The target is a 4Fe-4S dicluster domain-containing protein from unclassified Oceanispirochaeta.

Target sequence: MREYLFVDKSKCTGCRQCEFVCSFAHIKAYNPGRTRIRVVRNDCLDFKTLVCNQCPDPVCIKVCPQNAISCVDGLVQVDEDLCNGCGECVESCNRIFMDELAGKAINCDLCGECVKECPETALKIKTAGVK

Starting minibinder sequence: KELREFIKMMKEMLSKIINLTFDDEEMEEIKKELEEITKKHKDKRIKRIFFDHFRFFHLMYRMMKKREVELSSDMIEMMLEKAEEMIEIFRKMQ

Co-folded model of the target and the binder:
Amino acid sequence: MREYLFVDKSKCTGCRQCEFVCSFAHIKAYNPGRTRIRVVRNDCLDFKTLVCNQCPDPVCIKVCPQNAISCVDGLVQVDEDLCNGCGECVESCNRIFMDELAGKAINCDLCGECVKECPETALKIKTAGVK
Amino acid sequence: KELREFIKMMKEMLSKIINLTFDDEEMEEIKKELEEITKKHKDKRIKRIFFDHFRFFHLMYRMMKKREVELSSDMIEMMLEKAEEMIEIFRKMQ
């Protein structure tokens, strides 16, 4: 069974509370360049919330020249020790990000803090079948 | 006029959050005032956006107070950016 973070675009308000708690959950501080979920906005009514889909056929794994990205039990993971920060994965997928301080790729690890905090219940961890 | 009142409320709230003198009663009071000045707007989606952006300040305060985290330049920038976003939303409700 594969778990993934679902974003309901009809409920999302682009408030960015998910970015805030994601930052604190992972680095114990707020840094918008180190979040694993990101709200990309053109204006207050035109925005997109982007987060790793835990894809069944992850392009990020295929393009990584260091083989730093793997799928373990349905979870796409970046090995920091192998990642050299080249950004090939980020060029191929808009749902994996660079940690701007560490210079390494980061993606959602399904910690669930954003799900707990979303005021509109727009974020849910869902289960999909194998493959 | 209503914009000036809104900006005044936001400045006062930000000051109290920075000084850790803000509480849940004050948050509710500001929310009621914001509900009153947005009362006539019919677009429920823009109102939800507005109030969710407002809720962010309560989240920031709660996280700062609960975790004993010191205010950073990144957090101040975020507060200012969020305030500007709320001004943008408020103008669309005028």

Every structure and every change in binding that follows was computed, not measured.

## Design 1

We begin with R55A/L59A, in the binder's third helix. Arg55 had hydrogen-bonded to target Gln17 and formed a salt bridge with Glu117, while Leu59 lay against target Gln17, Phe20, Val21 and Glu117. The thing to know about this pair is that it greatly weakened the predicted interaction, so the starting design remained the current lead. Both alanines only grazed Gln17, probably too short to fill the vacated space.

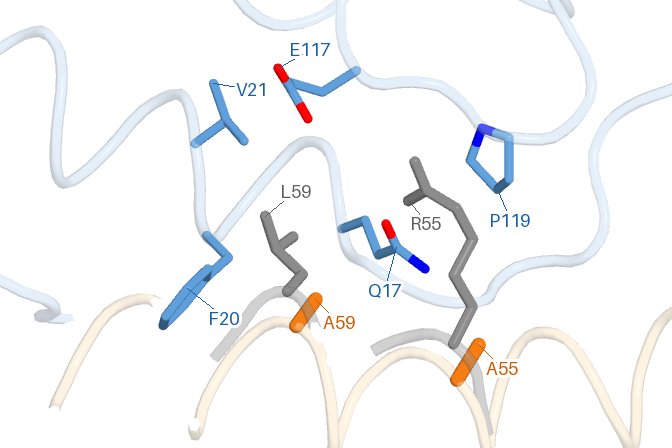
R55A/L59A near target Gln17, Phe20 and Glu117, with old side chains gray, new ones orange and target residues blue. Each close-up shows one of several predicted models, with close polar atoms joined by dashes; a bond that most other predictions lack is treated as absent in the text.

## Design 2

Next came R48E/H53N/F56L/E85R. Binder Arg48 had paired with target Glu120, and binder Glu85 with target Arg16 and Arg41. His53 had touched target Cys15, and Phe56 target Arg16, Gln17 and Phe20. This form of the binder was predicted to grip far less tightly. No reliable bound arrangement emerged, but the charge reversals plausibly turned attraction into repulsion.

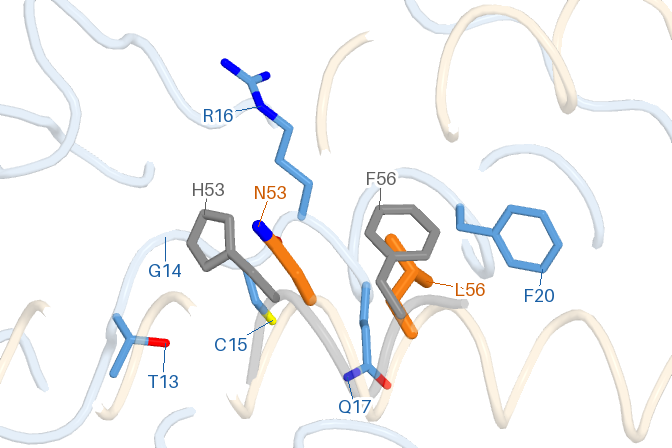
F56L and H53N beside target Cys15, Arg16, Gln17 and Phe20.

## Design 3

D74F/E85L changed the fourth helix, where Asp74 had skimmed target Tyr30, Asn31 and Pro32, and Glu85 had paired with target Arg16 and Arg41. This variant, set against the target: a predicted gain in affinity, making it the current lead. Phe74 settled onto the patch that aspartate had only skimmed, and Leu85 rested on target Arg41 and Cys44. Added nonpolar contact may have outweighed the lost salt bridges, though neither swap was tested alone.

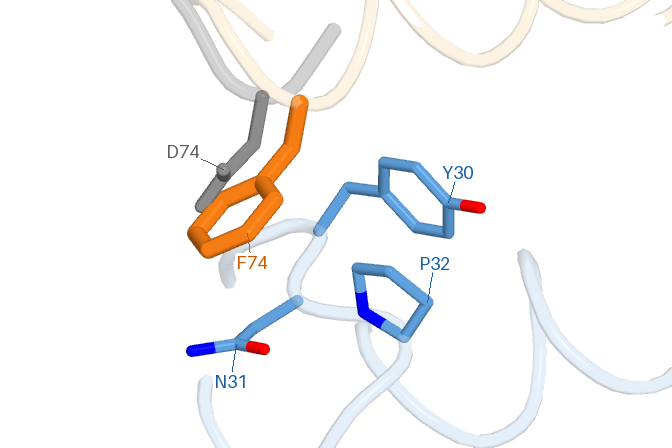
D74F beside target Tyr30, Asn31 and Pro32.

## Design 4

L59Y/M75W put aromatic rings where Leu59 had met target Gln17, Phe20 and Glu117, and Met75 had met target Tyr30. The thing to know here is that the modelled interaction weakened sharply. Tyr59 lost Glu117, Trp75 hardly reached Tyr30, and binder Asp52 lost its backbone hydrogen bond to Gln17. The rings may have been too bulky to sit well.

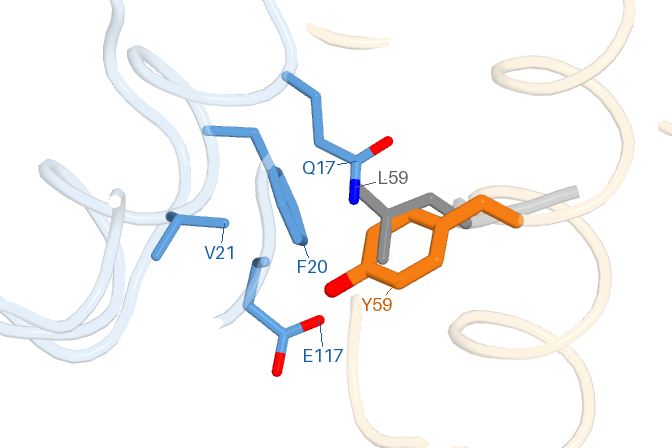
L59Y among target Gln17, Phe20, Val21 and Glu117.

## Design 5

Now consider F56L/V69I/K82Q/E88D. Phe56 had touched target Arg16, Gln17 and Phe20, and Val69, in a loop, target Phe20 and Phe24. Lys82 had hydrogen-bonded to the target's Cys15 backbone, and Glu88 had touched its Cys44. This form gripped more tightly in the prediction and became the current lead.

Leu56 kept Gln17 and Phe20, Ile69 additionally reached target Ala29, and Asp88 stayed on Cys44. Gln82 preserved the hydrogen bond without placing a positive charge near target Arg41, while binder His53 gained hydrogen bonds to Arg41 and the target's Gly14 backbone. Less repulsion and a snugger fit could both have contributed.

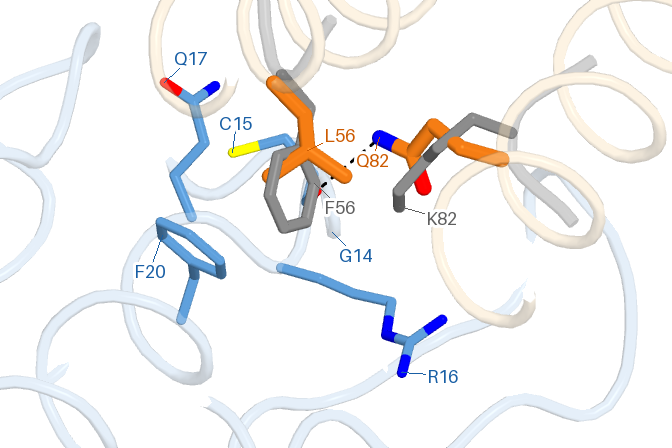
F56L and K82Q near target Cys15, Arg16, Gln17 and Phe20.

## Design 6

In H53M/M78R/E81W/Q82W, the outgoing His53 had bonded to target Gly14 and Arg41, and Met78 had covered target Arg16, Phe20 and Tyr30. Glu81 had paired with target Arg16, and Gln82 had bonded to target Cys15. The variant's computed result: a large loss in affinity. Those polar links vanished, and although Arg78 found target Glu19 and Tyr30, it sat near the positive Arg16. The new contacts apparently could not replace the old ones.

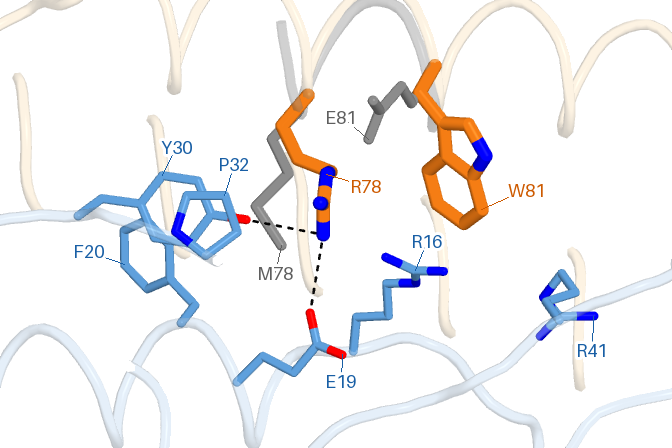
M78R and E81W around target Arg16, Glu19, Tyr30 and Arg41.

## Design 7

H53M/M78R repeated half of that set on the current lead, replacing the histidine by target Gly14 and Arg41 and the methionine over target Arg16, Phe20 and Tyr30. The thing to know about these swaps is that they weakened the predicted interaction. Met53 made only glancing contact, and Arg78 again paired with target Glu19 while lying near Arg16. The loss was milder than before, suggesting that the tryptophans had added a cost of their own.

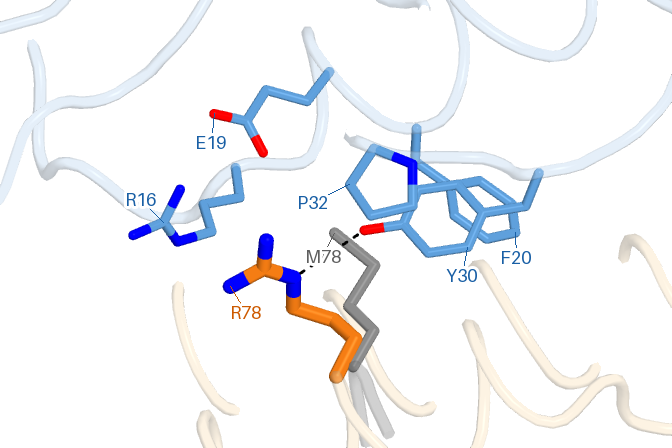
M78R beside target Arg16, Glu19, Phe20 and Tyr30.

## Design 8

Then came D52G/L56A/M75L/D88E. Asp52 had hydrogen-bonded to target Thr13 and Gln17. Leu56 had touched target Gln17 and Phe20, Met75 target Phe20 and Tyr30, and Asp88 target Cys44. This form was expected to grip less tightly. Leu75 and Glu88 kept the same partners, but Gly52 lost the hydrogen bonds and Ala56 touched only target Cys15, so the shortened side chains were the likelier cause.

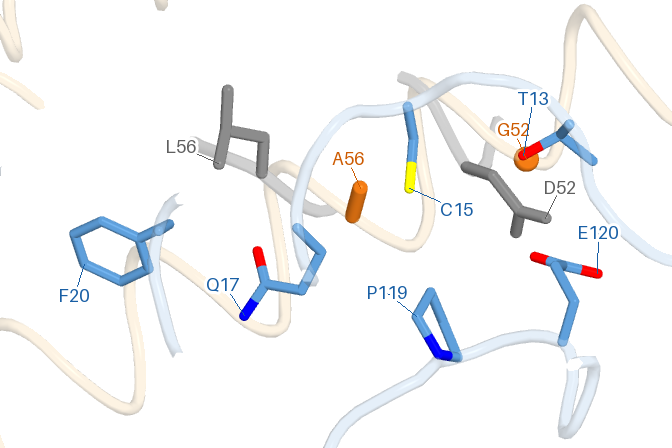
D52G and L56A near target Thr13, Cys15, Gln17 and Phe20.

## Design 9

R55K/M60W altered the third helix, where Arg55 had bonded to target Gln17 and Glu117, and Met60 had leaned on target Phe20. This variant, modelled against the target: a steep loss in affinity. Lys55 made none of arginine's bonds, Trp60 only brushed Phe20, and the binder's loop lost contacts with target Phe20, Phe24 and Ala29. Tryptophan may have crowded that region, though this design could not separate the swaps.

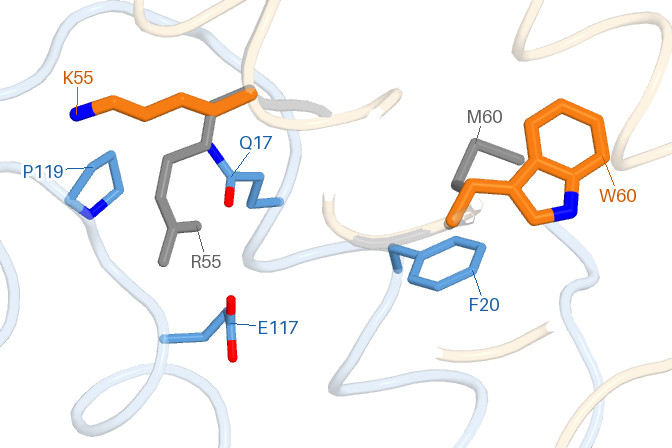
R55K/M60W beside target Gln17, Phe20, Glu117 and Pro119.

## Design 10

I49K/Q82M replaced Ile49, which had nestled against target Thr13, Leu45 and Phe47, and Gln82, which had bonded to the target's Cys15 backbone. The thing to know is that the computed interaction became much weaker. Lys49 lost Phe47, and Met82 touched Cys15 without a hydrogen bond. A charge on a greasy patch and the missing bond were both plausible costs.

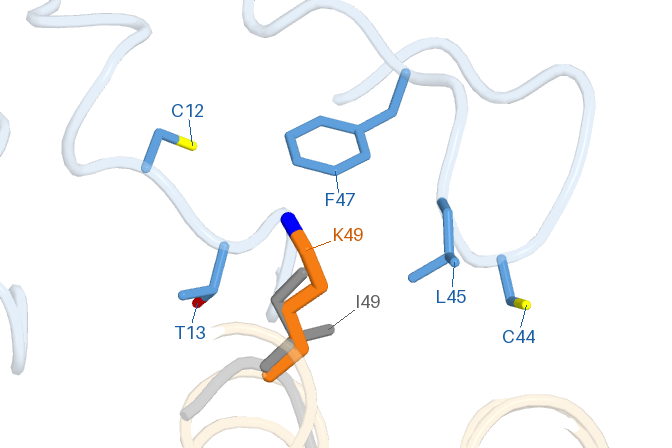
I49K near target Thr13, Leu45 and Phe47.

## Design 11

I49D/M63L/F74L/E81W spanned both contacting helices. Ile49 had touched target Thr13, Leu45 and Phe47, and Met63 target Phe20 and Phe24. Phe74 had covered target Tyr30 through Pro32, and Glu81 had paired with target Arg16. This form was predicted to hold on far less tightly. It could not be placed on the target with confidence, so blaming lost nonpolar contact or the missing salt bridge remained a guess.

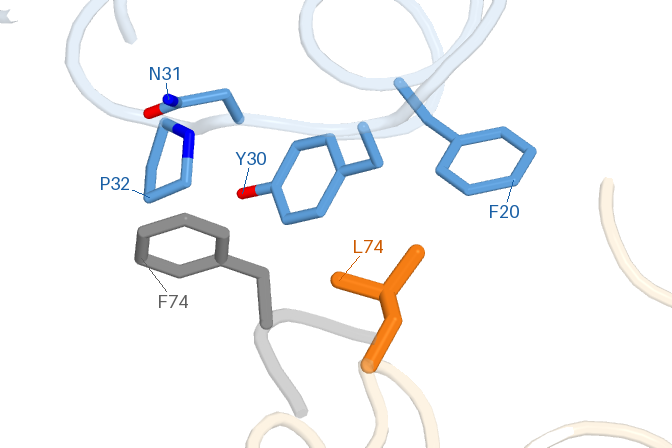
F74L, laid onto the earlier design's pose, near target Tyr30, Asn31 and Pro32.

## Design 12

I46T/H53S/L59Q/R62L ran along the third helix. Ile46 had touched target Leu45, and His53 had bonded to target Gly14 and Arg41. Leu59 had met target Gln17, Phe20 and Glu117, and Arg62 had paired with that glutamate. The prediction for this variant: a loss in affinity. Thr46 and Ser53 scarcely reached the target, Gln59 kept only Gln17, and Leu62 had no lasting partner. Several losses probably added up.

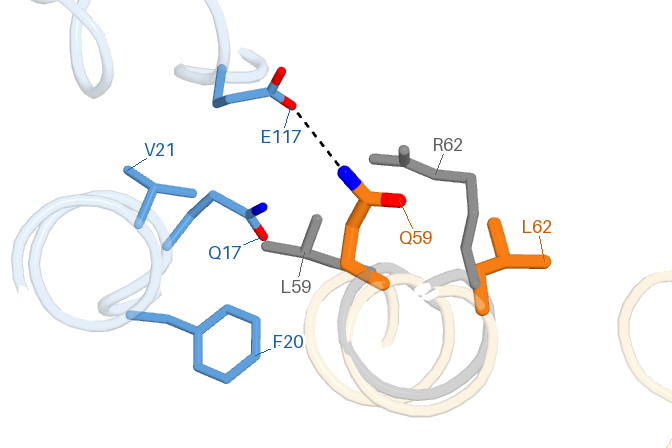
L59Q and R62L beside target Gln17, Phe20 and Glu117.

## Design 13

D52T/E68D/I69K/S72G changed Asp52, bonded to target Thr13 and Gln17, along with the binder's loop. There, Glu68 had touched target Phe24, Ile69 target Phe20, Phe24 and Ala29, and Ser72, faintly, target Tyr30. The thing to know about this set is that it weakened the modelled interaction. Thr52 kept aspartate's hydrogen bonds and packing, but all the swapped loop residues disengaged, making the loop the likelier explanation.

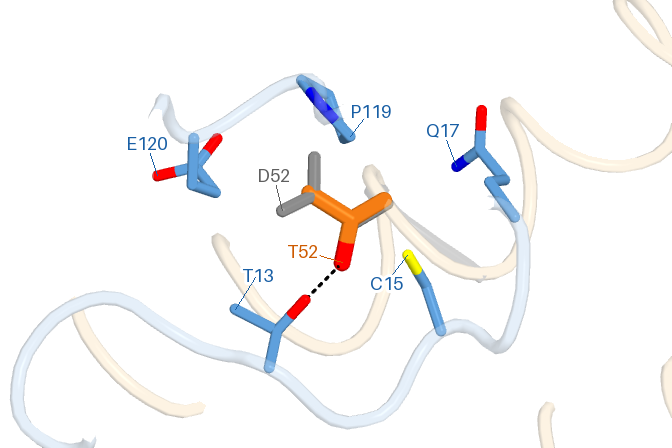
D52T among target Thr13, Cys15, Gln17, Pro119 and Glu120.

## Design 14

R55K/M63K replaced the arginine bonded to target Gln17 and Glu117 and the methionine lying on target Phe20 and Phe24. This form was predicted to grip about as tightly, and the current lead stayed. Lys63 still lay on both rings, presumably through its hydrocarbon stem. Lys55 again lost arginine's bonds, so the contacts did not explain the tie, but it pointed toward M60W as the trouble in design 9.

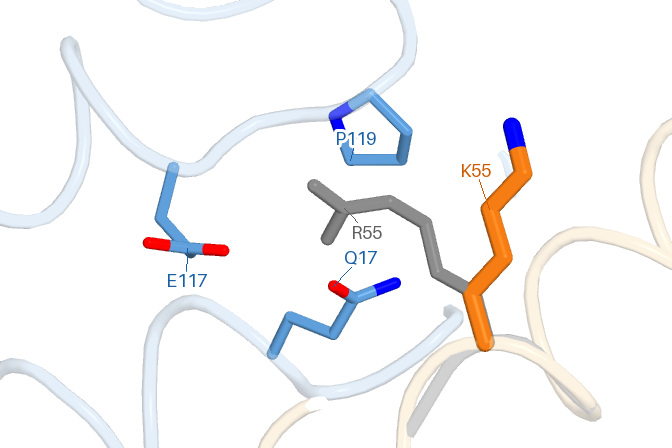
R55K beside target Gln17, Glu117 and Pro119.

## Design 15

Of the positions in K1S/S15E/E26D/H53N, only His53 had steadily touched the target, at Gly14, Cys15 and Arg41. This variant, set against the target: essentially no change in predicted affinity, and it was not carried forward. Asn53 merely grazed Cys15, while binder Arg48 and Gln82 gained hydrogen bonds to target Lys11 and Arg16, respectively. Histidine's bonds were perhaps dispensable, or else compensated for.

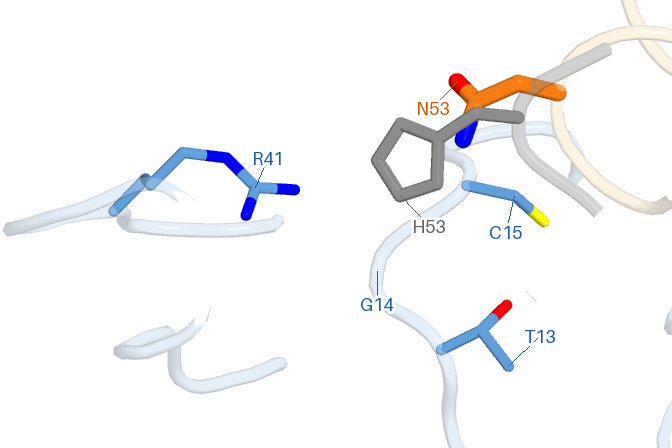
H53N near target Gly14, Cys15 and Arg41.

## Design 16

I49E/D88F replaced the isoleucine on target Thr13, Leu45 and Phe47 and the aspartate on target Cys44. The thing to know here is that the predicted interaction weakened. Phe88 added contact with Leu45, but Glu49 kept only Thr13. Once more, a charge at binder position 49 seemed a poor match for those nonpolar neighbours.

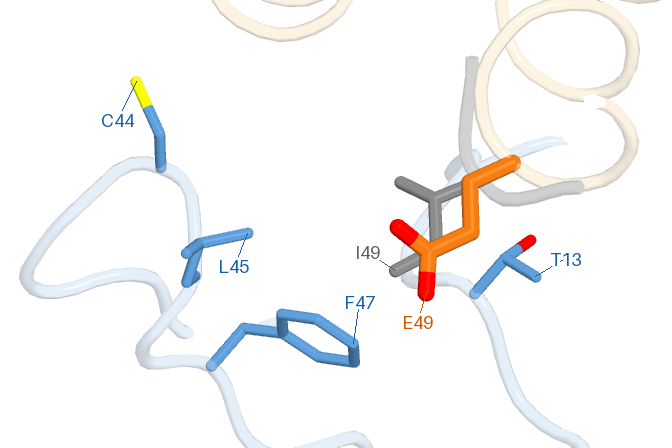
I49E beside target Thr13, Leu45 and Phe47.

## Design 17

In L56I/S72T/L85A/D88I, the outgoing Leu56 had touched target Gln17 and Phe20, and Ser72 had skimmed target Tyr30. Leu85 had rested on target Arg41 and Cys44, and Asp88 on that cysteine. This form gripped less tightly in the prediction. Ile56 and Ile88 kept the same partners, Thr72 had none, and Ala85 hardly reached its own. Lost packing at position 85 was a reasonable suspect, though binder Arg48 also lost its salt bridge to target Glu120.

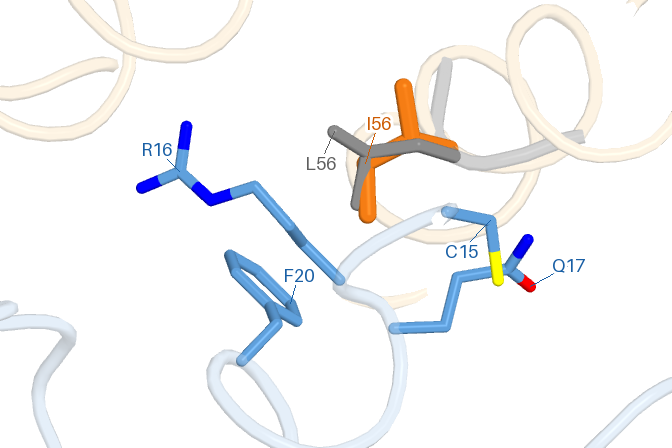
L56I near target Cys15, Arg16, Gln17 and Phe20.

## What the target wanted

The best design by prediction was design 5, carrying F56L/V69I/D74F/K82Q/E85L/E88D relative to the start.

Final sequence: KELREFIKMMKEMLSKIINLTFDDEEMEEIKKELEEITKKHKDKRIKRIFFDHFRLFHLMYRMMKKREIELSSFMIEMMLEQAELMIDIFRKMQ

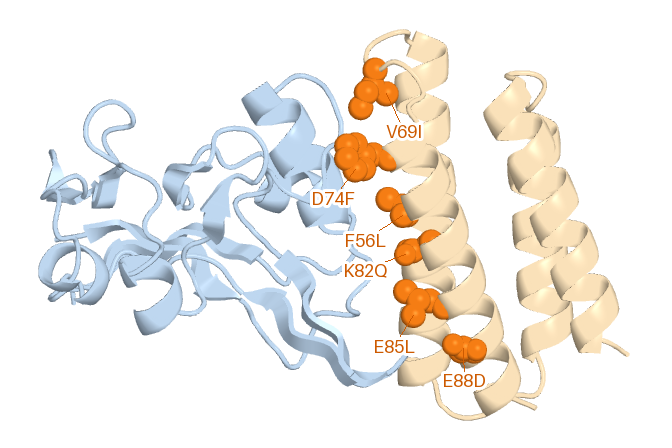
The whole final complex, with the target pale blue, the binder pale orange and side chains that differ from the start as orange spheres.

Because swaps always came in groups, the lessons for single positions are inferences. The predictions favored moderately sized nonpolar side chains at binder positions 56, 59, 60, 69, 75 and 78, gathered around target Phe20. They also favored isoleucine at 49 against target Leu45 and Phe47, phenylalanine at 74 over target Tyr30 through Pro32, and leucine at 85 against target Arg41 and Cys44.

Among polar contacts, the favored binder kept a hydrogen-bonding side chain at 52 for target Thr13 and a neutral glutamine at 82 for the target's Cys15 backbone. Its Arg48, Arg62 and Glu81 met opposite charges on target Glu120, Glu117 and Arg16. There was some latitude, since designs with asparagine at 53, or lysines at 55 and 63, held level.

What the predictions disfavored were designs that charged positions 49, 69 or 78, put positive charge opposite the target's arginines, cut central side chains down to alanine or glycine, or brought large aromatic rings to 59, 60, 75, 81 or 82.